User: The target is adenine DNA glycosylase from Thermococcus, possibly only one domain of it, and the binder is a nanobody. Numbering is sequential along each chain.
Target sequence: METPDENTELIEFFVNSLLSWYYQNGRNFPWRETRDPYRILVAELMLQRTKASQVVPVYLEFIKEFPDVLSLSRASPERIREYFSRLGLEWRAEKVLALAKILAEKYEGRIPCDRKELLSLPGIGQYISAAVLSFACDVPVAVVDSNVVRVLSRYFGVTPKGEGRRDRKILGLASKILPKHSHREYNFAIIDFAALICTPKKPKCKRCPLREKCSNKLL
Starting nanobody: QVQLVESGGGLVQPGGSLRLSCAASGFTSSLKVIAWFRQAPGKEREGVSWLLIEINATTYVDSVKDRFTISRHNANNTVYLQMNMLKPEDTAIYYCAASTAFFPRNNLEGFDYWGQGTQVTVSS

Co-folded model of the target and the binder:
């Protein structure tokens, strides 16, 4: 009982192994090369159920045409819909325009770095608000989707109840393990690890940097 | 701001050793990665070694693995590159670089701060 907490060692191994793995193997995307909350928000709005590689050209053209909130707030709904239809997300165009108009009118074209204010905006839920806070605002918040839930469940041997992204035990664990100084890079690391190694089907455990201490629970 | 000053370069015979130093000053508490890059005559600048500061992890390109060692001395805020078993192809200007974020190691644009460089020449 006076030895280091095994839970602490398990967490440290998880975080350090993911960060080291990410540095060598992580993906580079244009939205990761900025801390501009607008550019990050645009990327996150586009990344729903769409491969990141398919988003890249659409994102780059979009931010070139609409470089800020004010320019987007003046866009025609039809033009926004053209961009989002290339990703199968045309139904978001009205919400994206409404979001831009609110940001222009109530926030002077700035994206708030506050969880409550972000969650009050159309089209912004738990995941996107956490992404803006962590990636742009330097606020230590865990970014949690179903892929992150899968990684945490497998490594720590935790079974989520109901919708895992809303499970209080999973969210508590995600918050507990989050490094305070490298949270942005950690969030990128676990996202990429879930996409490239700890996949839903046929996870690549032979190449997994976490294998040594992974619970590997399939039950 | 962060300032980086390299030293320790010079002329050495094949099989010899050198230790490069990178002294960091300024707001160094925000740094996440310190790295060594090199640029041989007529070639593009390439990464050599990286130190992930928070977790004290190191990595190297394959061509220098087991010959070069990156390390940090906390007391004087200095990062070292110990270079052993030097070869003529190691001849280059060596640069210290630092970043307040870390991108994957093949992302040169992720490094915000650069030293002036120090020449290493391994005679043939």
């Amino acid at each position: 009982m006076e030895t280091p907490d095994e839970n602490t060692e398990l967490i440290e191994f998880f975080v350090n192994s993911l960060l080291s793995w990410y540095y060598q193997n992580g993906r580079n995307f244009p939205w990761r090369e900025t801390r501009d909350p607008y550019r990050i928000l645009v990327a996150e709005l586009m990344l729903q159920r769409t491969k990141a590689s398919q988003v890249v050209p659409v994102y780059l053209e979009f931010i070139k045409e609409f470089p800020d909130v004010l320019s987007l707030s003046r866009a025609s709904p039809e033009r926004i819909r053209e961009y989002f239809s290339r990703l199968g997300l045309e139904w978001r165009a009205e919400k994206v325009l409404a979001l831009a108009k609110i940001l222009a009118e109530k926030y002077e074209g700035r994206i708030p770095c506050d969880r409550k204010e972000l969650l009050s905006l159309p089209g912004i839920g738990q995941y996107i608000s956490a992404a803006v806070l962590s990636f742009a605002c330097d606020v230590p918040v865990a970014v949690v989707d179903s892929n992150v839930v899968r990684v945490l469940s497998r490594y720590f041997g935790v079974t989520p109840k109901g919708e895992g992204r809303r499970d209080r035990k999973i969210l508590g664990l995600a918050s507990k393990i989050l490094p305070k100084h490298s949270h942005r890079e950690y969030n990128f690391a676990i996202i990429d690890f879930a996409a490239l190694i700890c996949t839903p089907k046929k996870p690549k455990c032979k190449r997994c940097p976490l294998r040594e201490k992974c619970s590997n629970k399939l039950l | 701001q962060v300032q980086l000053v390299e030293s320790g370069g010079g002329l050495v015979q094949p099989g010899g050793s050198l230790r490069l130093s990178c002294a960091a000053s300024g707001f160094t508490s925000s740094l996440k990665v310190i790295a060594w890059f090199r640029q041989a005559p007529g070639k593009e600048r390439e990464g050599v070694s990286w130190l992930l500061i928070e977790i004290n992890a190191t990595t190297y390109v394959d061509s220098v693995k087991d010959r070069f060692t990156i390390s940090r001395h906390n007391a004087n805020n200095t990062v070292y590159l110990q270079m052993n078993m030097l070869k003529p192809e190691d001849t280059a200007i060596y640069y210290c670089a630092a970043s307040t974020a870390f991108f994957p190691r093949n992302n040169l644009e992720g490094f915000d701060y650069w030293g002036q460089g120090t020449q290493v020449t391994v005679s043939s």
Every gain, loss or flat result discussed here is a computed estimate, as are the structures; none is a measurement.
Trial 1 makes two swaps in CDR2 of the starting design, I55L/A57I. I55 packs against the target's N16, and A57 just grazes its S20. In which direction does I55L/A57I push binding?

Reply: Downward, by prediction. The variant has no reliable modelled pose, so there are no new contacts to read. The extra bulk at position 57 may crowd the surface, but the swaps came together and neither can be blamed alone. The start remains the working design.

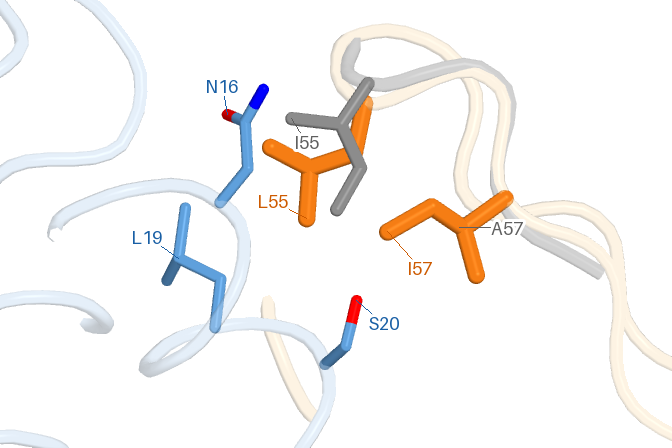
I55L/A57I near the target's N16, L19 and S20, with the variant laid onto the earlier design's pose; old side chains are gray, new ones orange and target residues blue. Dashes in these pictures mark polar contacts in a single prediction; the text counts only contacts that most of the models share.

User: Trial 2 is F103P, in CDR3. F103 lies against the target's E33. Should F103P go into the affinity-maturation round?

Reply: Yes; it is predicted to boost binding by a wide margin. P103 itself only brushes the target's Y23. Elsewhere, the binder's E54 gains hydrogen bonds to the backbone of the target's H181 and S182, while T59 loses its hydrogen bond to Q24 and P104 loses its packing on Y22 and N28. The gain therefore probably comes from how the rest of the interface settles, not from P103's own contacts. F103P joins the working design.

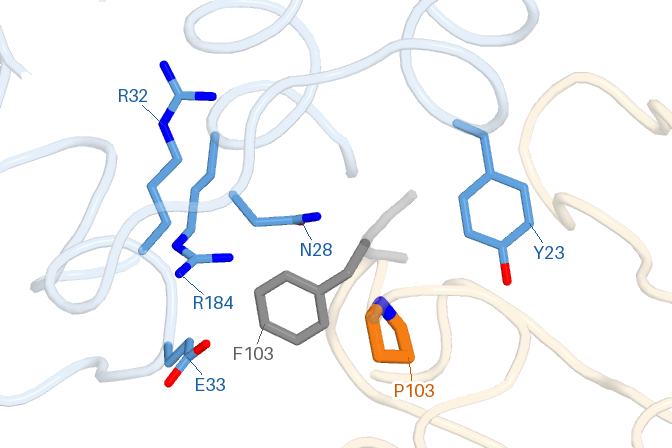
F103P, with the target's Y23, N28, R32, E33 and R184.

User: Trial 3 puts A101R/N107Y into CDR3. A101 grazes the target's R35, R184 and E185; N107 has no steady contact. Does the A101R/N107Y variant still hold onto the target as well as before?

Reply: No, it is predicted to hold on far less well. Again there is no trustworthy pose, so the contacts explain nothing, and the result can't be divided between the two swaps. The working design stays as it was.

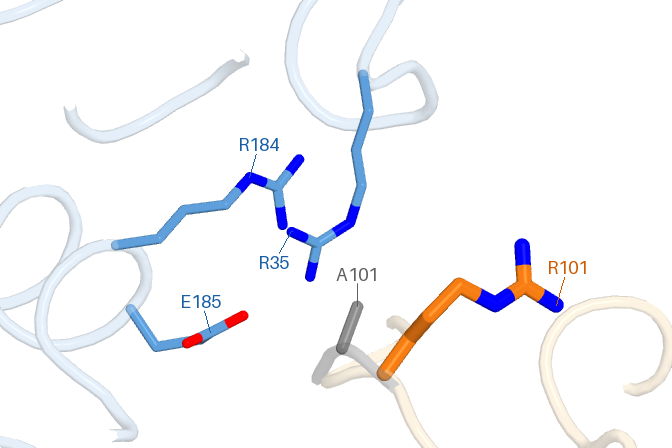
A101R, with the target's R35, R184 and E185.

User: Trial 4 combines W50S/E54D in CDR2 with N107Y in CDR3. W50 packs on the target's Y23. E54 packs on H181 and hydrogen-bonds to S182 and to the backbone of both residues. N107 still touches nothing steadily. Give me a call on W50S/E54D/N107Y: keep, cut or indifferent?

Reply: Keep; binding is predicted to improve, clearly though not hugely. S50 still packs on the target's Y23 and now hydrogen-bonds to it. D54 keeps only the hydrogen bond to S182. Y107 lies against N28 and E33, while the binder's K32 loses its salt bridge with E185. A likely help is that tyrosine offers a broad surface where asparagine offered no contact, but the three swaps can't be credited separately. All three join the working design.

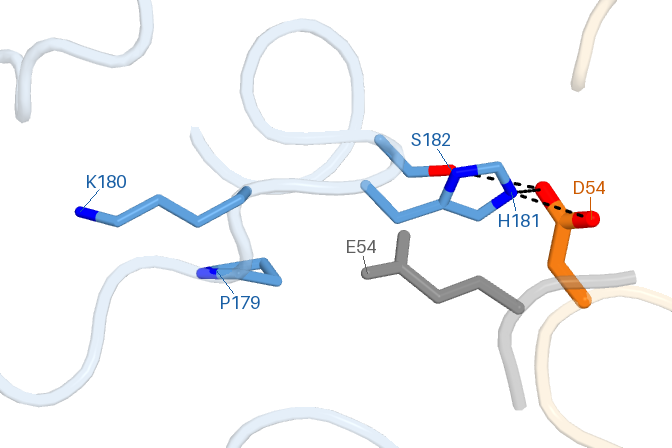
E54D, with the target's P179, K180, H181 and S182.

User: Trial 5 is S50L/R105F. S50, in CDR2, packs on and hydrogen-bonds to the target's Y23. R105, in CDR3, packs on Y23 and Q24 and pairs with Y23 backbone to backbone. Could S50L/R105F give the binder a tighter hold on the target?

Reply: No, a much looser hold is predicted. No dependable pose comes out. Leucine can't make serine's side-chain hydrogen bond, and phenylalanine lacks arginine's charge, so either swap may contribute. The working design is unchanged.

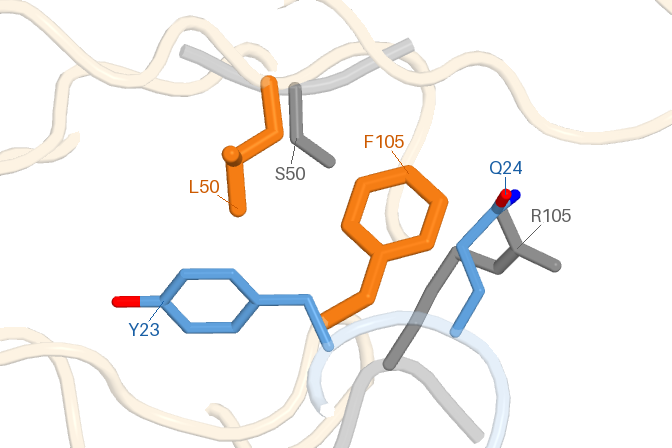
S50L/R105F, with the target's Y23 and Q24.

User: Trial 6 tests position 105 alone, with R105Y. The arginine's contacts are the ones just described. True or false: the R105Y variant binds the target less tightly than the working design does?

Reply: True; it is predicted to bind less tightly, a plain loss. Y105 merely skims the target's Y23, and the backbone pairing is gone. The binder's L52 and I55 also lose S20, and P104 loses Y22. K32 regains its salt bridge with E185, which apparently doesn't make up for the rest. R105 stays in the working design.

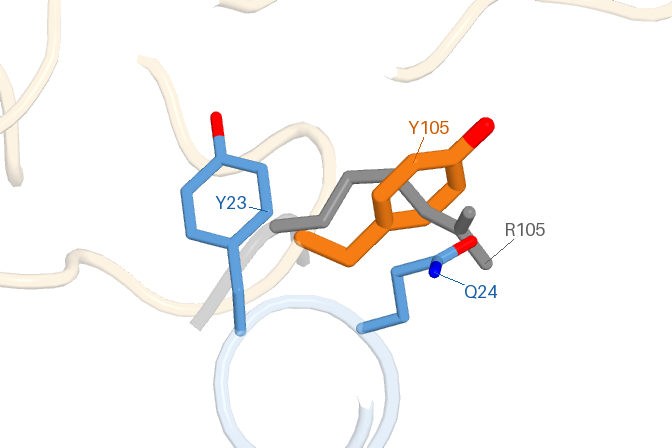
R105Y, with the target's Y23 and Q24.

User: Trial 7 pairs D54H in CDR2 with F111I in CDR3. D54 hydrogen-bonds to the target's S182, and F111 packs on its Y23. In which direction does D54H/F111I push binding?

Reply: Downward, and steeply, by prediction. H54 has only a glancing contact with the target's S182, and I111 has no steady contact at all. K32 again gains a salt bridge with E185. Isoleucine lacks the aromatic ring that F111 lays against Y23, a possible part of the loss, though D54H may share it. Neither swap is carried forward.

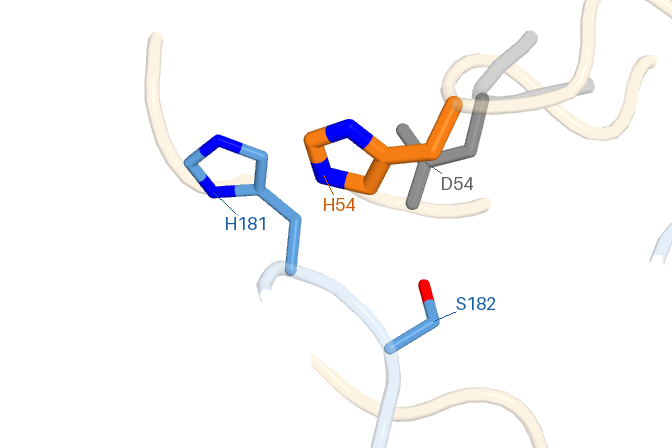
D54H, with the target's H181 and S182.

User: Trial 8 is S50G/F102L. S50 packs on and hydrogen-bonds to the target's Y23; F102, in CDR3, packs on L19, Y23 and E185. Should S50G/F102L go into the affinity-maturation round?

Reply: Yes; it is predicted to boost binding, by a clear step. G50 just touches the target's Y23, while L102 keeps all three of F102's partners. The binder's Y60 gains a backbone hydrogen bond to Q24, R105 gains a hydrogen bond to the same residue, and I55 loses S20. Leucine probably serves because it is still greasy enough to sit beside L19. The swaps aren't separated, and both join the working design.

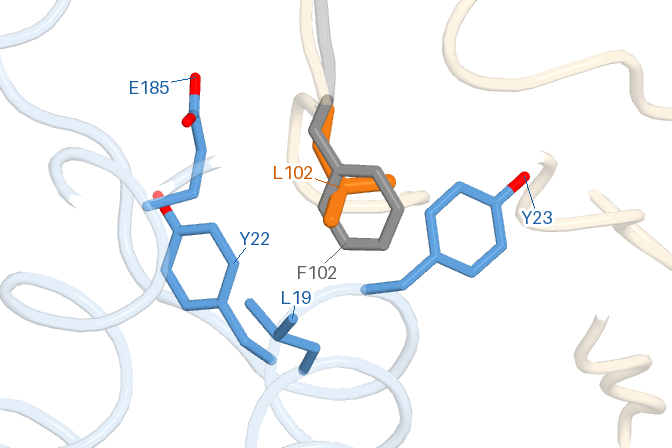
F102L, with the target's L19, Y22, Y23 and E185.

User: Trial 9 is T59F/P104D. T59, in CDR2, packs on the target's Y23 and Q24; P104, in CDR3, packs on Y22 and G26. Does the T59F/P104D variant still hold onto the target as well as before?

Reply: No, it is predicted to hold on far less well, and no believable pose emerges. Aspartate would put a charge where proline rests against an aromatic ring, a plausible cost, but T59F could matter as much. The working design stands.

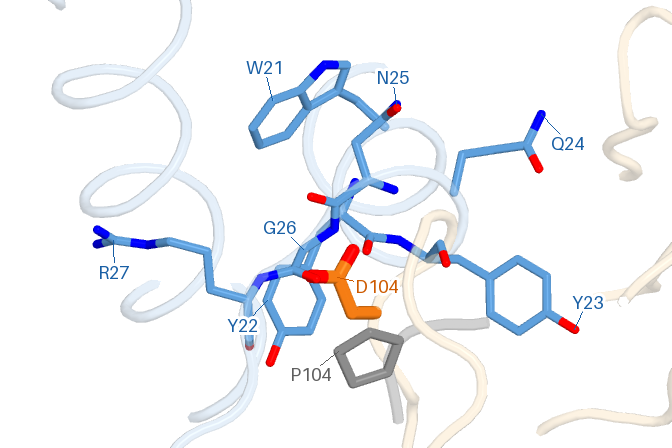
P104D, laid onto the earlier design's pose, with the target's W21, Y22, Y23, Q24, N25, G26 and R27.

User: Trial 10 is V33Y, in CDR1. V33 packs on the target's Y23. Give me a call on V33Y: keep, cut or indifferent?

Reply: Cut; binding is predicted to worsen sharply. The pose can't be trusted, so new contacts are unknown. Tyrosine is much larger than valine and may not fit in the same space. V33 stays.

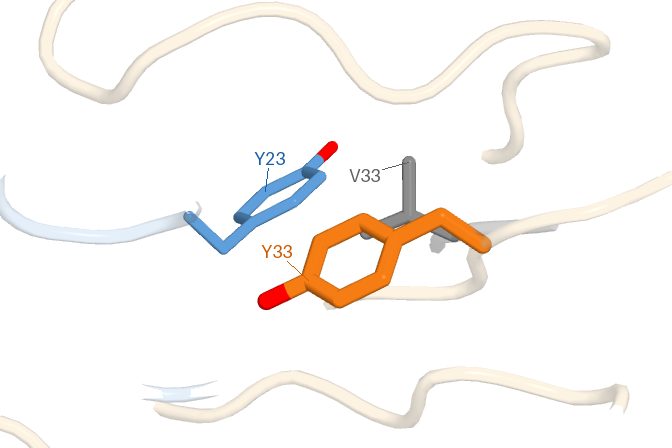
V33Y, with the target's Y23.

User: Trial 11 brings A101R back, this time alone. In the working design A101 only grazes the target's E185. Could A101R give the binder a tighter hold on the target?

Reply: No, the hold is predicted to stay similar. R101 makes slight contact with the target's R35 and E185, and the binder's R105 gains a hydrogen bond to the backbone of Q24. With one positive and one negative neighbor, the new charge may roughly balance out. The swap isn't carried forward.

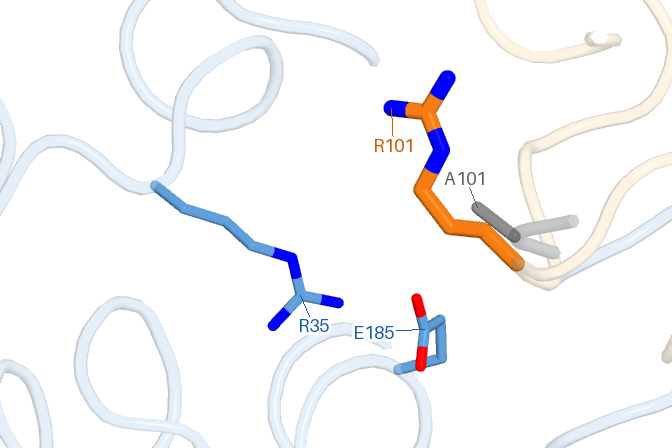
A101R, with the target's R35 and E185.

User: Trial 12 is P104A. P104 packs on the target's Y22 and G26. True or false: the P104A variant binds the target less tightly than the working design does?

Reply: True; a plainly weaker hold is predicted. A104 still packs on the target's G26 but no longer on Y22, probably because alanine is smaller. P104 is retained.

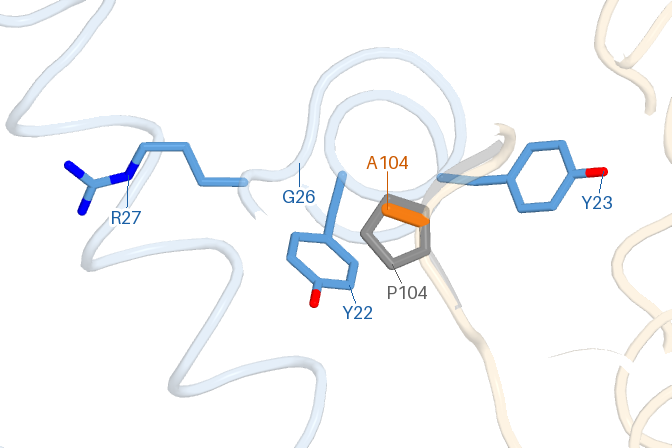
P104A, with the target's Y22, Y23, G26 and R27.

User: Trial 13 is A101R/P103F. A101 grazes the target's E185, and P103 grazes Y23. In which direction does A101R/P103F push binding?

Reply: Nowhere; it is predicted to stay put. F103 packs on the target's E33, R101 skims that same residue, and the binder's D54 loses its packing on H181. Phenylalanine's return costs little here, so proline's large benefit in trial 2 may depend on the surrounding design, though A101R could be masking a loss. The working design doesn't change.

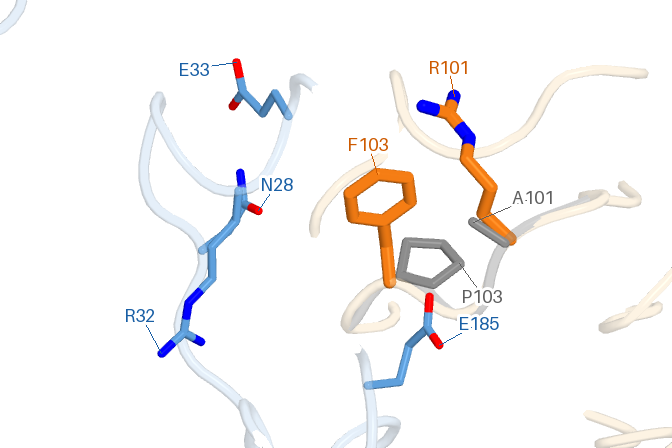
A101R/P103F, with the target's N28, R32, E33 and E185.

User: Trial 14 is Y107F, in CDR3. Y107 packs on the target's N28 and E33 and hydrogen-bonds to E33. Should Y107F go into the affinity-maturation round?

Reply: No; it is predicted to undermine binding severely. There is no reliable pose, but phenylalanine lacks tyrosine's hydroxyl and so can't replace its hydrogen bond to the target's E33. Y107 stays.

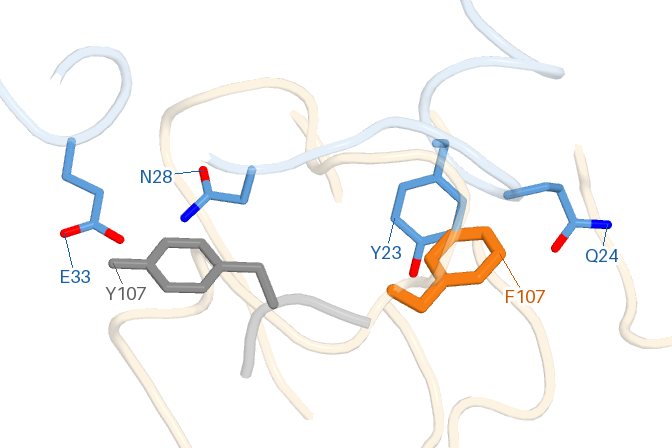
Y107F, laid onto the earlier design's pose, with the target's Y23, Q24, N28 and E33.

User: Which design comes out best overall?

Reply: The one from trial 8, predicted to bind far better than the start. It carries W50G, E54D, F102L, F103P and N107Y.
Final nanobody: QVQLVESGGGLVQPGGSLRLSCAASGFTSSLKVIAWFRQAPGKEREGVSGLLIDINATTYVDSVKDRFTISRHNANNTVYLQMNMLKPEDTAIYYCAASTALPPRNYLEGFDYWGQGTQVTVSS

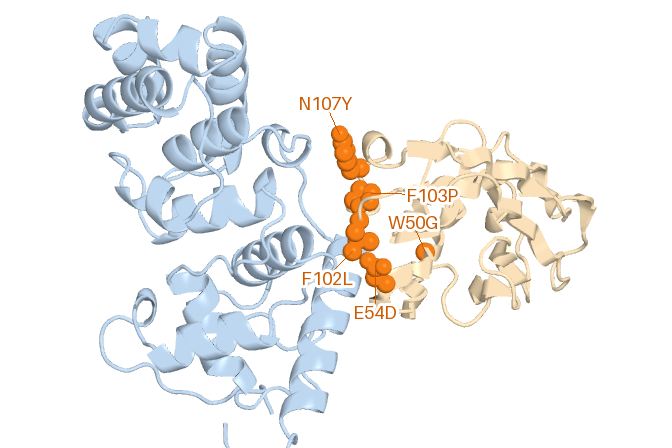
The whole final complex, target pale blue and binder pale orange, with the side chains that differ from the start as orange spheres.

User: So what does this target want from a binder?

Reply: The predictions favor a close fit around the target's Y23, with anchors on either side. Single swaps give the firmest lessons: keep a compact, greasy V33 against Y23, R105 beside Y23 and Q24, P104 against Y22 and G26, and Y107 with its hydroxyl near E33.

Other lessons come from combined swaps and are less certain. Position 50 seems to suit something small, since serine and then glycine came with gains and leucine with a large loss. Leucine works at 102, next to the target's L19. Aspartate at 54, facing S182, and the aromatic F111, against Y23, look worth keeping, as do I55 and T59. Proline at 103 helped greatly at first, but phenylalanine later looked tolerable alongside A101R. Position 101 appears indifferent to arginine in the improved design.

What the predictions advise against is added bulk at 33, trimming P104, and replacing R105 with an aromatic residue. A charge at 104 is also suspect, though it was tried only alongside T59F.